Mutating a nanobody against dodecin

The target is dodecin: MSMLKVIEVLAESDKSWEDAAQYAVNKANDSVRNVRSIYIKNFEAQVEKGKIKKYRINAKISFVLDG

The starting nanobody, numbered sequentially along its chain: QVQLVESGGGLVQAGGSLRLSCAASGRTDDISIMGWYRQAPGKQRELVAAILTGGRTLYGDFVKGRFTISRGNAKNTVYLQMNSLSVEDTAVYYCAASDDRVILGIDGLRNQMDYWGQGTQVTVSS

Predicted starting complex, target first:
């Protein structure tokens, strides 16, 4: 019997929201097994002098507990 | 190379409030995440709140809007405003910091933070 678990994640990147999400998944893989999905709750970016400098996400990552 | 000093802990009545402070010193230029964890006797250390340099925050599920993490005027100081305290909030509260750019809101797994303070006791009495 498998159980789906969800954790909240906060991440940022100098490159893109996609890079922030991928980095978050990579870090989750270091901490839990069987990562299944990432659901991005919020996209945000820091703007400076008309340019985006930091890409930030608040997300939920799901994974499956197995025995 | 980074030292974290907590203050503001103590004894408080249930329903009351406390404000914890944490000051970082040393090589702080690369610190991207600061935050608070807590540990009650016999329990795992759990994330209370974290804040990125840009101001985004993450809270543990048990917080339910009662606590607020914020930054001071200096980038190297964070605060935890704790309101509506209950006996279940009794724990040692630790300031923590990291130069990583991600924080996972998960309890009982590997430490995500590189630097830790010595902790400050918060005791909530009924």

All structures and binding outcomes here are computed predictions, not measurements.

Variant 1. The first mutation is serine 32 to arginine, in the binder's CDR1, where serine makes no lasting target contact. It makes the binder bind better in the prediction. Arg32 forms a salt bridge with target Glu12, which probably outweighs the like charge of target Lys54 nearby. This variant becomes the reference, the design on which new mutations are made and judged.

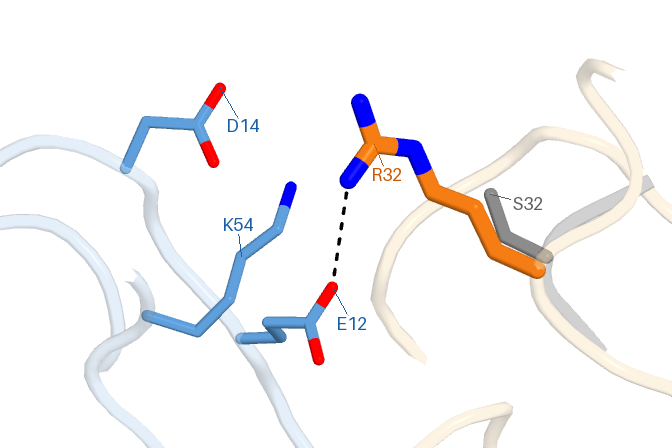
Serine 32 to arginine, with the old side chain gray, the new one orange, and target Glu12, Asp14 and Lys54 blue. Here and below, any dashes link polar atoms that lie close in one sampled model; only those that persist from model to model count as bonds in the text.

Variant 2. CDR3 takes valine 102 to tryptophan and leucine 104 to glutamine. Val102 rests against target Ala11, Tyr23, Ala24 and Lys27, and Leu104 against Val9, Lys27 and Ala28. This variant is predicted to bind far worse. No reliable binding position emerges. Excess bulk or polarity between the target's strand and helix could be responsible, but neither mutation is tested alone.

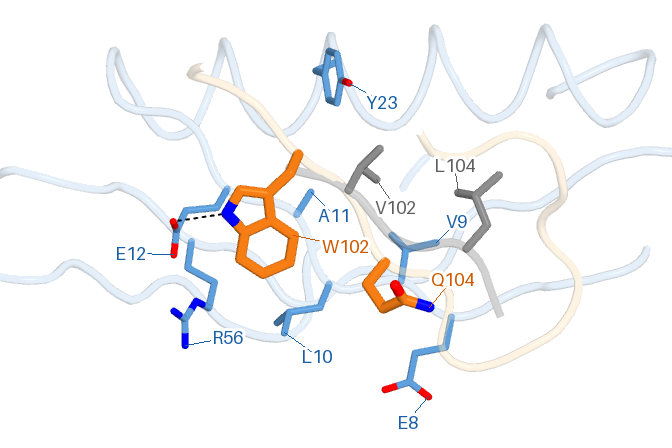
Valine 102 to tryptophan and leucine 104 to glutamine, with target Val9, Ala11 and Tyr23.

Variant 3. Threonine 57 to proline changes a CDR2 residue that only grazes target Leu10 and Asn58. Predicted affinity increases over the reference. Pro57 is equally peripheral, but binder Leu52 now meets target Glu12 and Arg56, so proline may help by shaping the loop. It is carried forward.

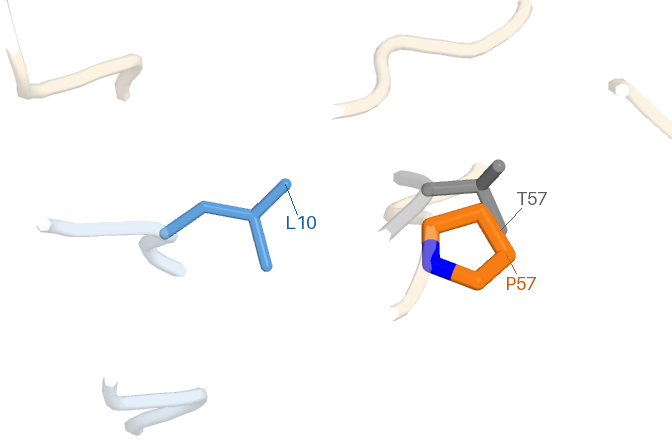
Threonine 57 to proline, with target Leu10.

Variant 4. Arginine 101 to proline alters CDR3, where arginine hydrogen-bonds to the backbone of target Glu12, lies against Glu12 and Tyr23, and forms a salt bridge with Asp19. If proline is introduced, binding is expected to weaken. The packing and the bond between backbones survive, so losing the side chain's hydrogen bond and salt bridge is the likely cost.

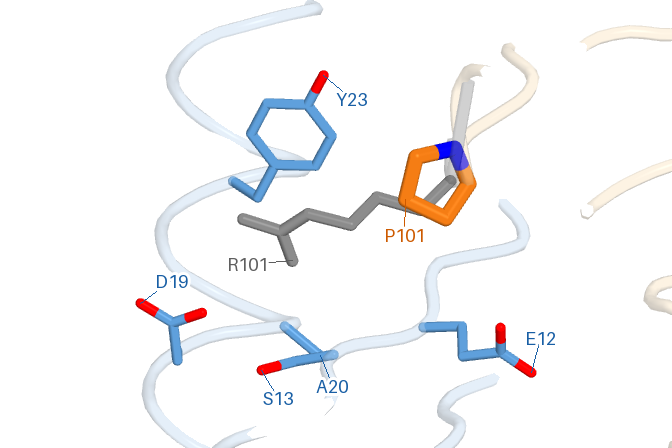
Arginine 101 to proline, with target Glu12, Asp19 and Tyr23.

Variant 5. Aspartate 100 to arginine accompanies isoleucine 106 to phenylalanine in CDR3. Asp100 touches and hydrogen-bonds to target Tyr23 and pairs with Lys27, while Ile106 touches target Ile7. Together the mutations make predicted binding far worse. The binder cannot be placed with confidence. Repulsion between Arg100 and target Lys27 is plausible, though the two effects are not separated.

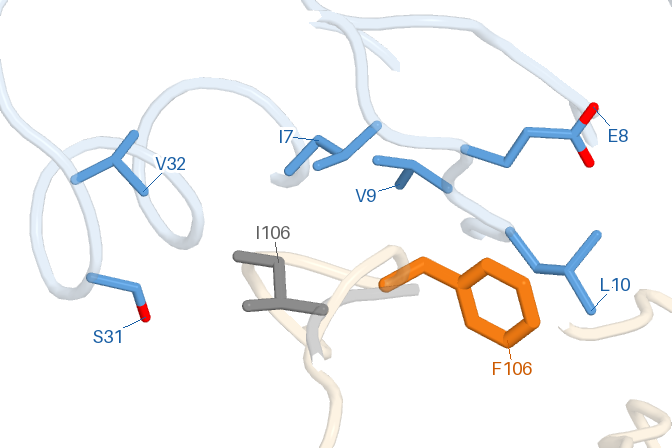
Isoleucine 106 to phenylalanine, overlaid on the earlier design's pose, with target Ile7, Ser31 and Val32.

Variant 6. Isoleucine 106 to tyrosine enlarges the side chain beside target Ile7. This variant binds about the same in the model. Tyr106 keeps Ile7 and adds target Lys5, Val32 and Phe63, so wider contact need not bring a gain. The reference keeps isoleucine.

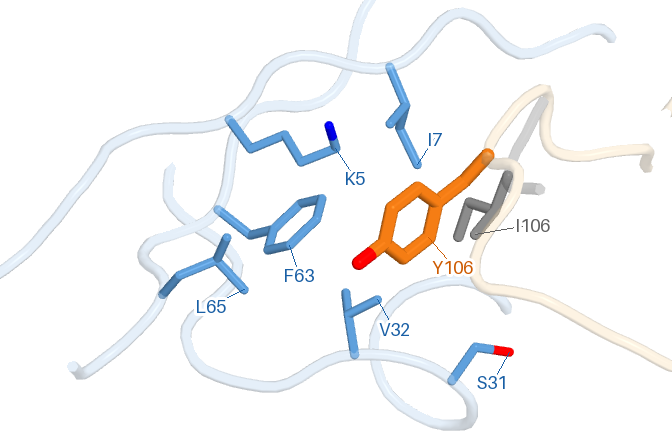
Isoleucine 106 to tyrosine, with target Lys5, Ile7, Val32 and Phe63.

Variant 7. Arginine 56 to tyrosine replaces a CDR2 residue that touches target Asn42 and forms a salt bridge with Glu44. Computed affinity is maintained. Tyr56 lies against target Asn42 and Asn58, while binder Leu109 loses target Ser31. The salt bridge seems dispensable, or offset by new packing. The reference is unchanged.

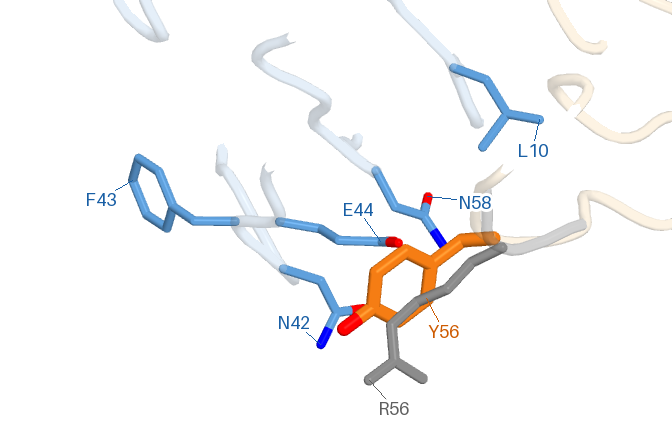
Binder arginine 56 to tyrosine, with target Asn42, Glu44 and Asn58.

Variant 8. Arginine 101 to isoleucine puts a branched hydrophobic residue where arginine engages target Glu12, Asp19 and Tyr23. With this mutation, binding is expected to weaken greatly. No dependable complex is found, which fits a need for arginine's reach and charge.

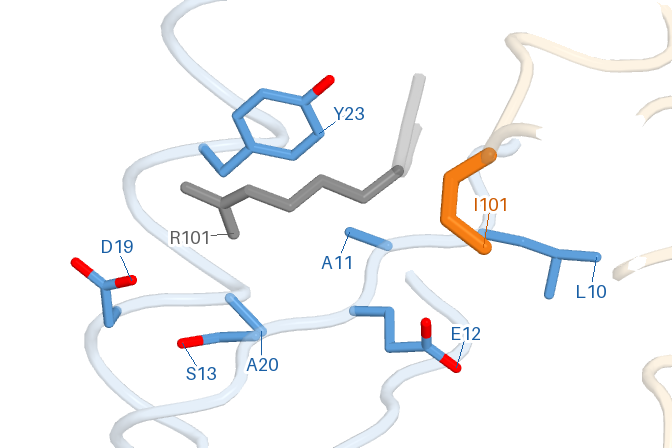
Arginine 101 to isoleucine, with target Glu12, Asp19 and Tyr23.

Variant 9. Threonine 53 to serine, in CDR2, comes with leucine 104 to phenylalanine. Thr53 makes a backbone hydrogen bond to target Arg56, and Leu104 sits among target Ile7, Val9, Lys27 and Ala28. The pair makes predicted binding better. Ser53 hydrogen-bonds to target Glu12 and Arg56, while Phe104 keeps leucine's neighbors. Either the polar bonds or fuller packing could explain the gain, and both mutations are carried forward.

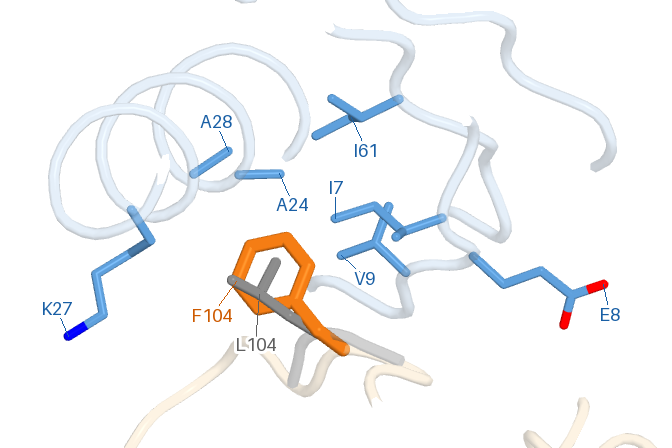
Leucine 104 to phenylalanine, with target Ile7, Val9, Lys27 and Ala28.

Variant 10. Leucine 58 to tyrosine joins isoleucine 106 to tyrosine. Leu58, in CDR2, rests on target Glu8 and Leu10, and Ile106 on Ile7. This variant is predicted to bind worse. Both tyrosines keep those partners, but binder Ser53 trades its bonds to target Glu12 and Arg56 for a backbone bond to that arginine. Binder Gly55 also loses its bond to target Glu44, suggesting that CDR2 shifts.

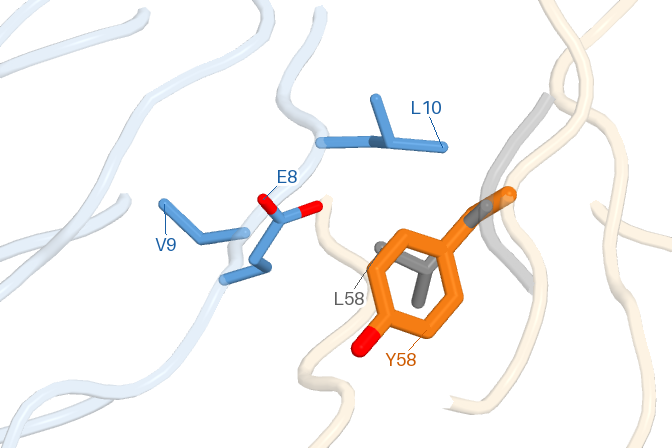
Leucine 58 to tyrosine, with target Glu8, Val9 and Leu10.

Variant 11. Glycine 55 to lysine is paired with aspartate 100 to glycine. The Gly55 backbone hydrogen-bonds to target Glu44, and Asp100 holds target Tyr23 and Lys27. Modelled affinity decreases sharply. Gly100 has no stable contact, and Lys55 lies against target Arg56, which loses its contacts with binder Leu52 and Ser53. Both loops may contribute to the drop.

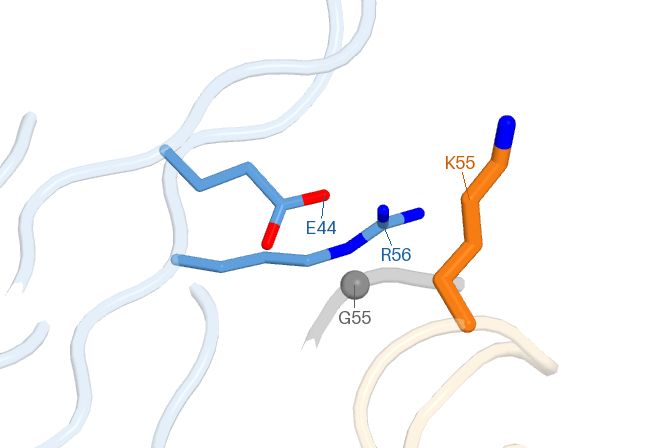
Glycine 55 to lysine, with target Glu44 and Arg56.

Variant 12. Arginine 101 to proline returns, now alongside Ser53 and Phe104, replacing the partner of target Glu12, Asp19 and Tyr23. If it is introduced here, binding is predicted to weaken greatly. Proline again keeps the backbone pairing and packing but lacks arginine's polar side-chain contacts. Binder Leu109 gains target Ile7, while binder Gly55 loses target Glu44, perhaps adding to the cost.

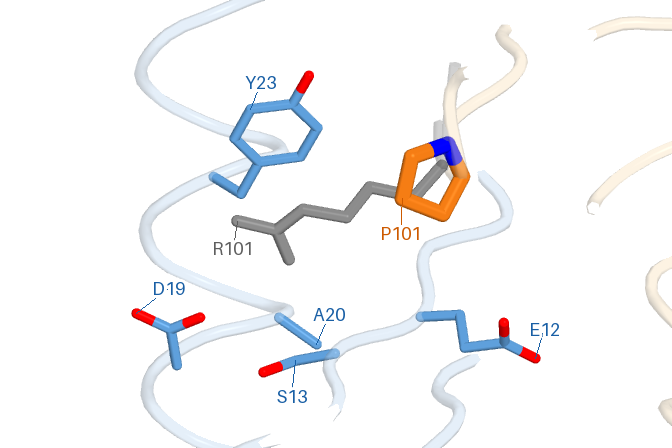
Arginine 101 to proline, with target Glu12, Asp19 and Tyr23.

Variant 13. Arginine 56 to asparagine shortens a binder residue that now hydrogen-bonds to target Asn42 and, through its backbone, Glu44. The mutation makes little difference to predicted binding. Asn56 only brushes target Leu10, Asn42, Glu44 and Asn58, suggesting that this position contributes little. Arginine stays.

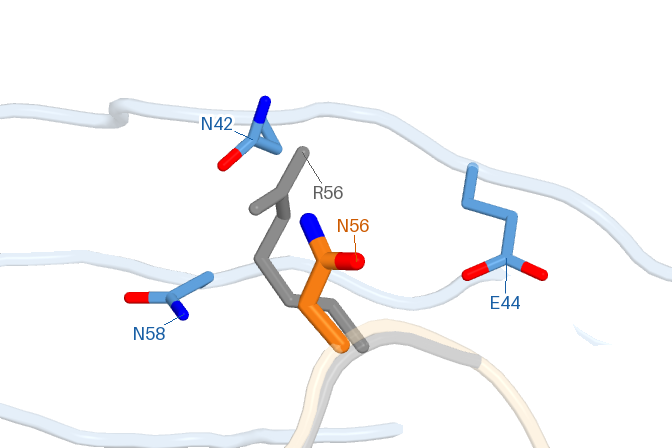
Binder arginine 56 to asparagine, with target Asn42, Glu44 and Asn58.

Variant 14. Aspartate 100 to serine puts a small neutral residue where aspartate engages target Tyr23 and Lys27. This variant binds worse in the model. Ser100 makes no persistent contact, probably because its hydroxyl has neither the reach nor the charge of a carboxylate.

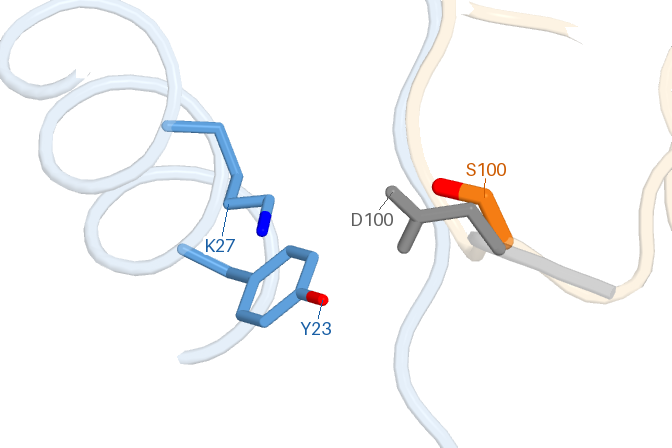
Aspartate 100 to serine, with target Tyr23 and Lys27.

Variant 15. Aspartate 100 to glycine, alone this time, removes the side chain facing target Tyr23 and Lys27. Predicted affinity decreases. Gly100 holds neither residue, again pointing to the carboxylate. The drop is smaller than in variant 11, implying that Lys55 adds harm there.

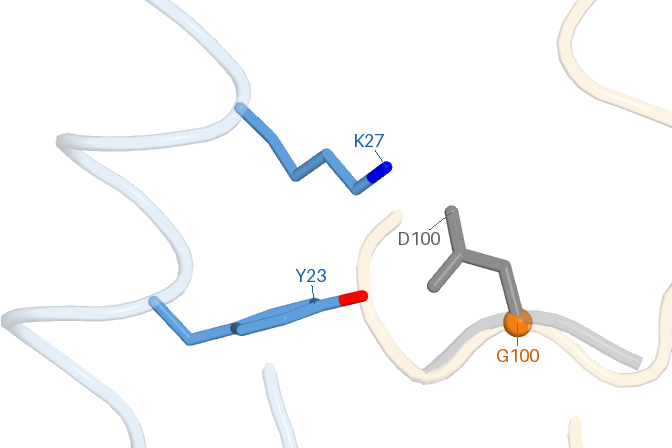
Aspartate 100 to glycine, with target Tyr23 and Lys27.

Variant 16. Isoleucine 106 to tyrosine is made alone on the current reference, where isoleucine still touches target Ile7. With tyrosine in place, binding is expected to improve. Tyr106 spreads across target Lys5, Ile7 and Phe63, a plausible surface for an aromatic ring, and is carried forward. The contacts do not explain the difference from variant 6, which lacks Ser53 and Phe104. The loss in variant 10 now points to Tyr58, alone or in combination.

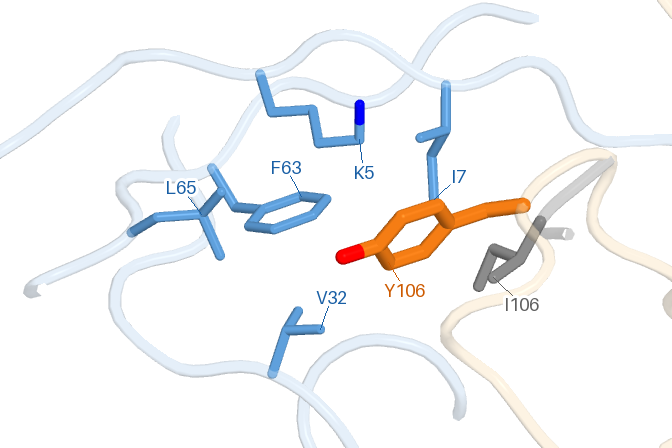
Isoleucine 106 to tyrosine, with target Lys5, Ile7 and Phe63.

Variant 17. Leucine 52 to valine comes with glycine 105 to aspartate. Leu52 contacts target Leu10, Ala11, Glu12 and Arg56, and Gly105 pairs backbones with target Glu8. The mutations leave predicted binding about the same. Asp105 preserves the backbone bond, while Val52 keeps only Leu10 and Glu12. Binder Ser53 and Leu58 lose target Arg56 and Val9 respectively, but binder Phe104 gains target Ala24, possibly compensating. Neither mutation is kept.

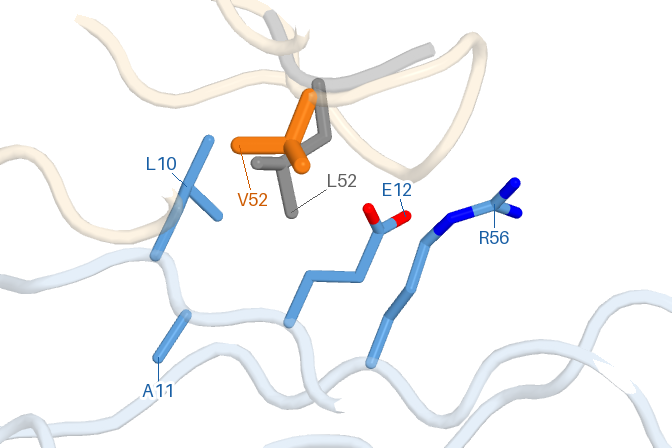
Leucine 52 to valine, with target Leu10, Ala11, Glu12 and Arg56.

Variant 18. Valine 102 to glutamate changes the residue nestled among target Ala11, Tyr23, Ala24 and Lys27. This variant is predicted to bind far worse. It yields no trustworthy arrangement, probably because this snug, largely nonpolar site cannot accept a longer, charged side chain.

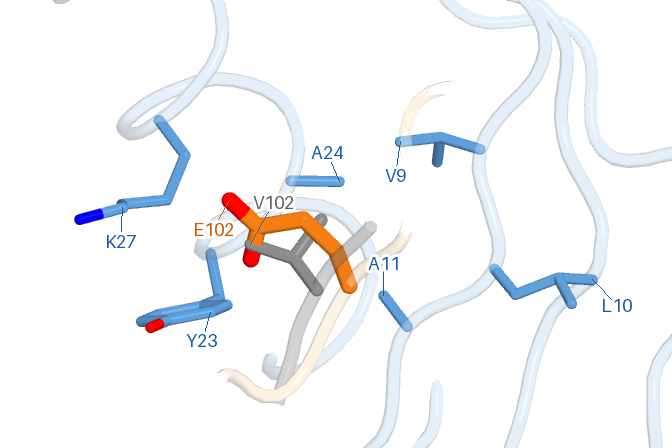
Valine 102 to glutamate, with target Ala11, Tyr23, Ala24 and Lys27.

The best design overall is variant 16, which carries Arg32, Ser53, Pro57, Phe104 and Tyr106. Its interface is confidently modelled, and it is predicted to bind far better than the starting nanobody.

Its sequence is: QVQLVESGGGLVQAGGSLRLSCAASGRTDDIRIMGWYRQAPGKQRELVAAILSGGRPLYGDFVKGRFTISRGNAKNTVYLQMNSLSVEDTAVYYCAASDDRVIFGYDGLRNQMDYWGQGTQVTVSS

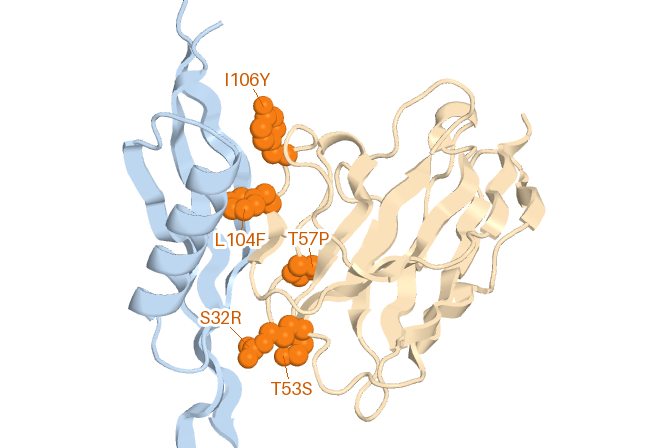
The whole final complex, with the target pale blue, the binder pale orange, and side chains that differ from the start as orange spheres.

Against dodecin, the predictions favor a CDR3 that runs along the target's strand, with binder residues 101, 103 and 105 bonding backbone to backbone with target Glu12, Leu10 and Glu8. They favor aspartate at 100 for target Tyr23 and Lys27, arginine at 101 for target Asp19 and the Glu12 backbone, and a small hydrophobic valine at 102. Position 104 suits a larger hydrophobic residue, and tyrosine at 106 helps once Ser53 and Phe104 are present.

In the other loops, they favor arginine at 32 near target Glu12 and Asp14, proline at 57, glycine at 55 and leucine at 58, while binder position 56 is tolerant. They argue against removing the charges at 100 and 101 or placing an acid at 102. Less certainly, since the evidence comes from paired mutations, they also disfavor bulky rings at 58 or 102, a polar residue at 104 and lysine at 55.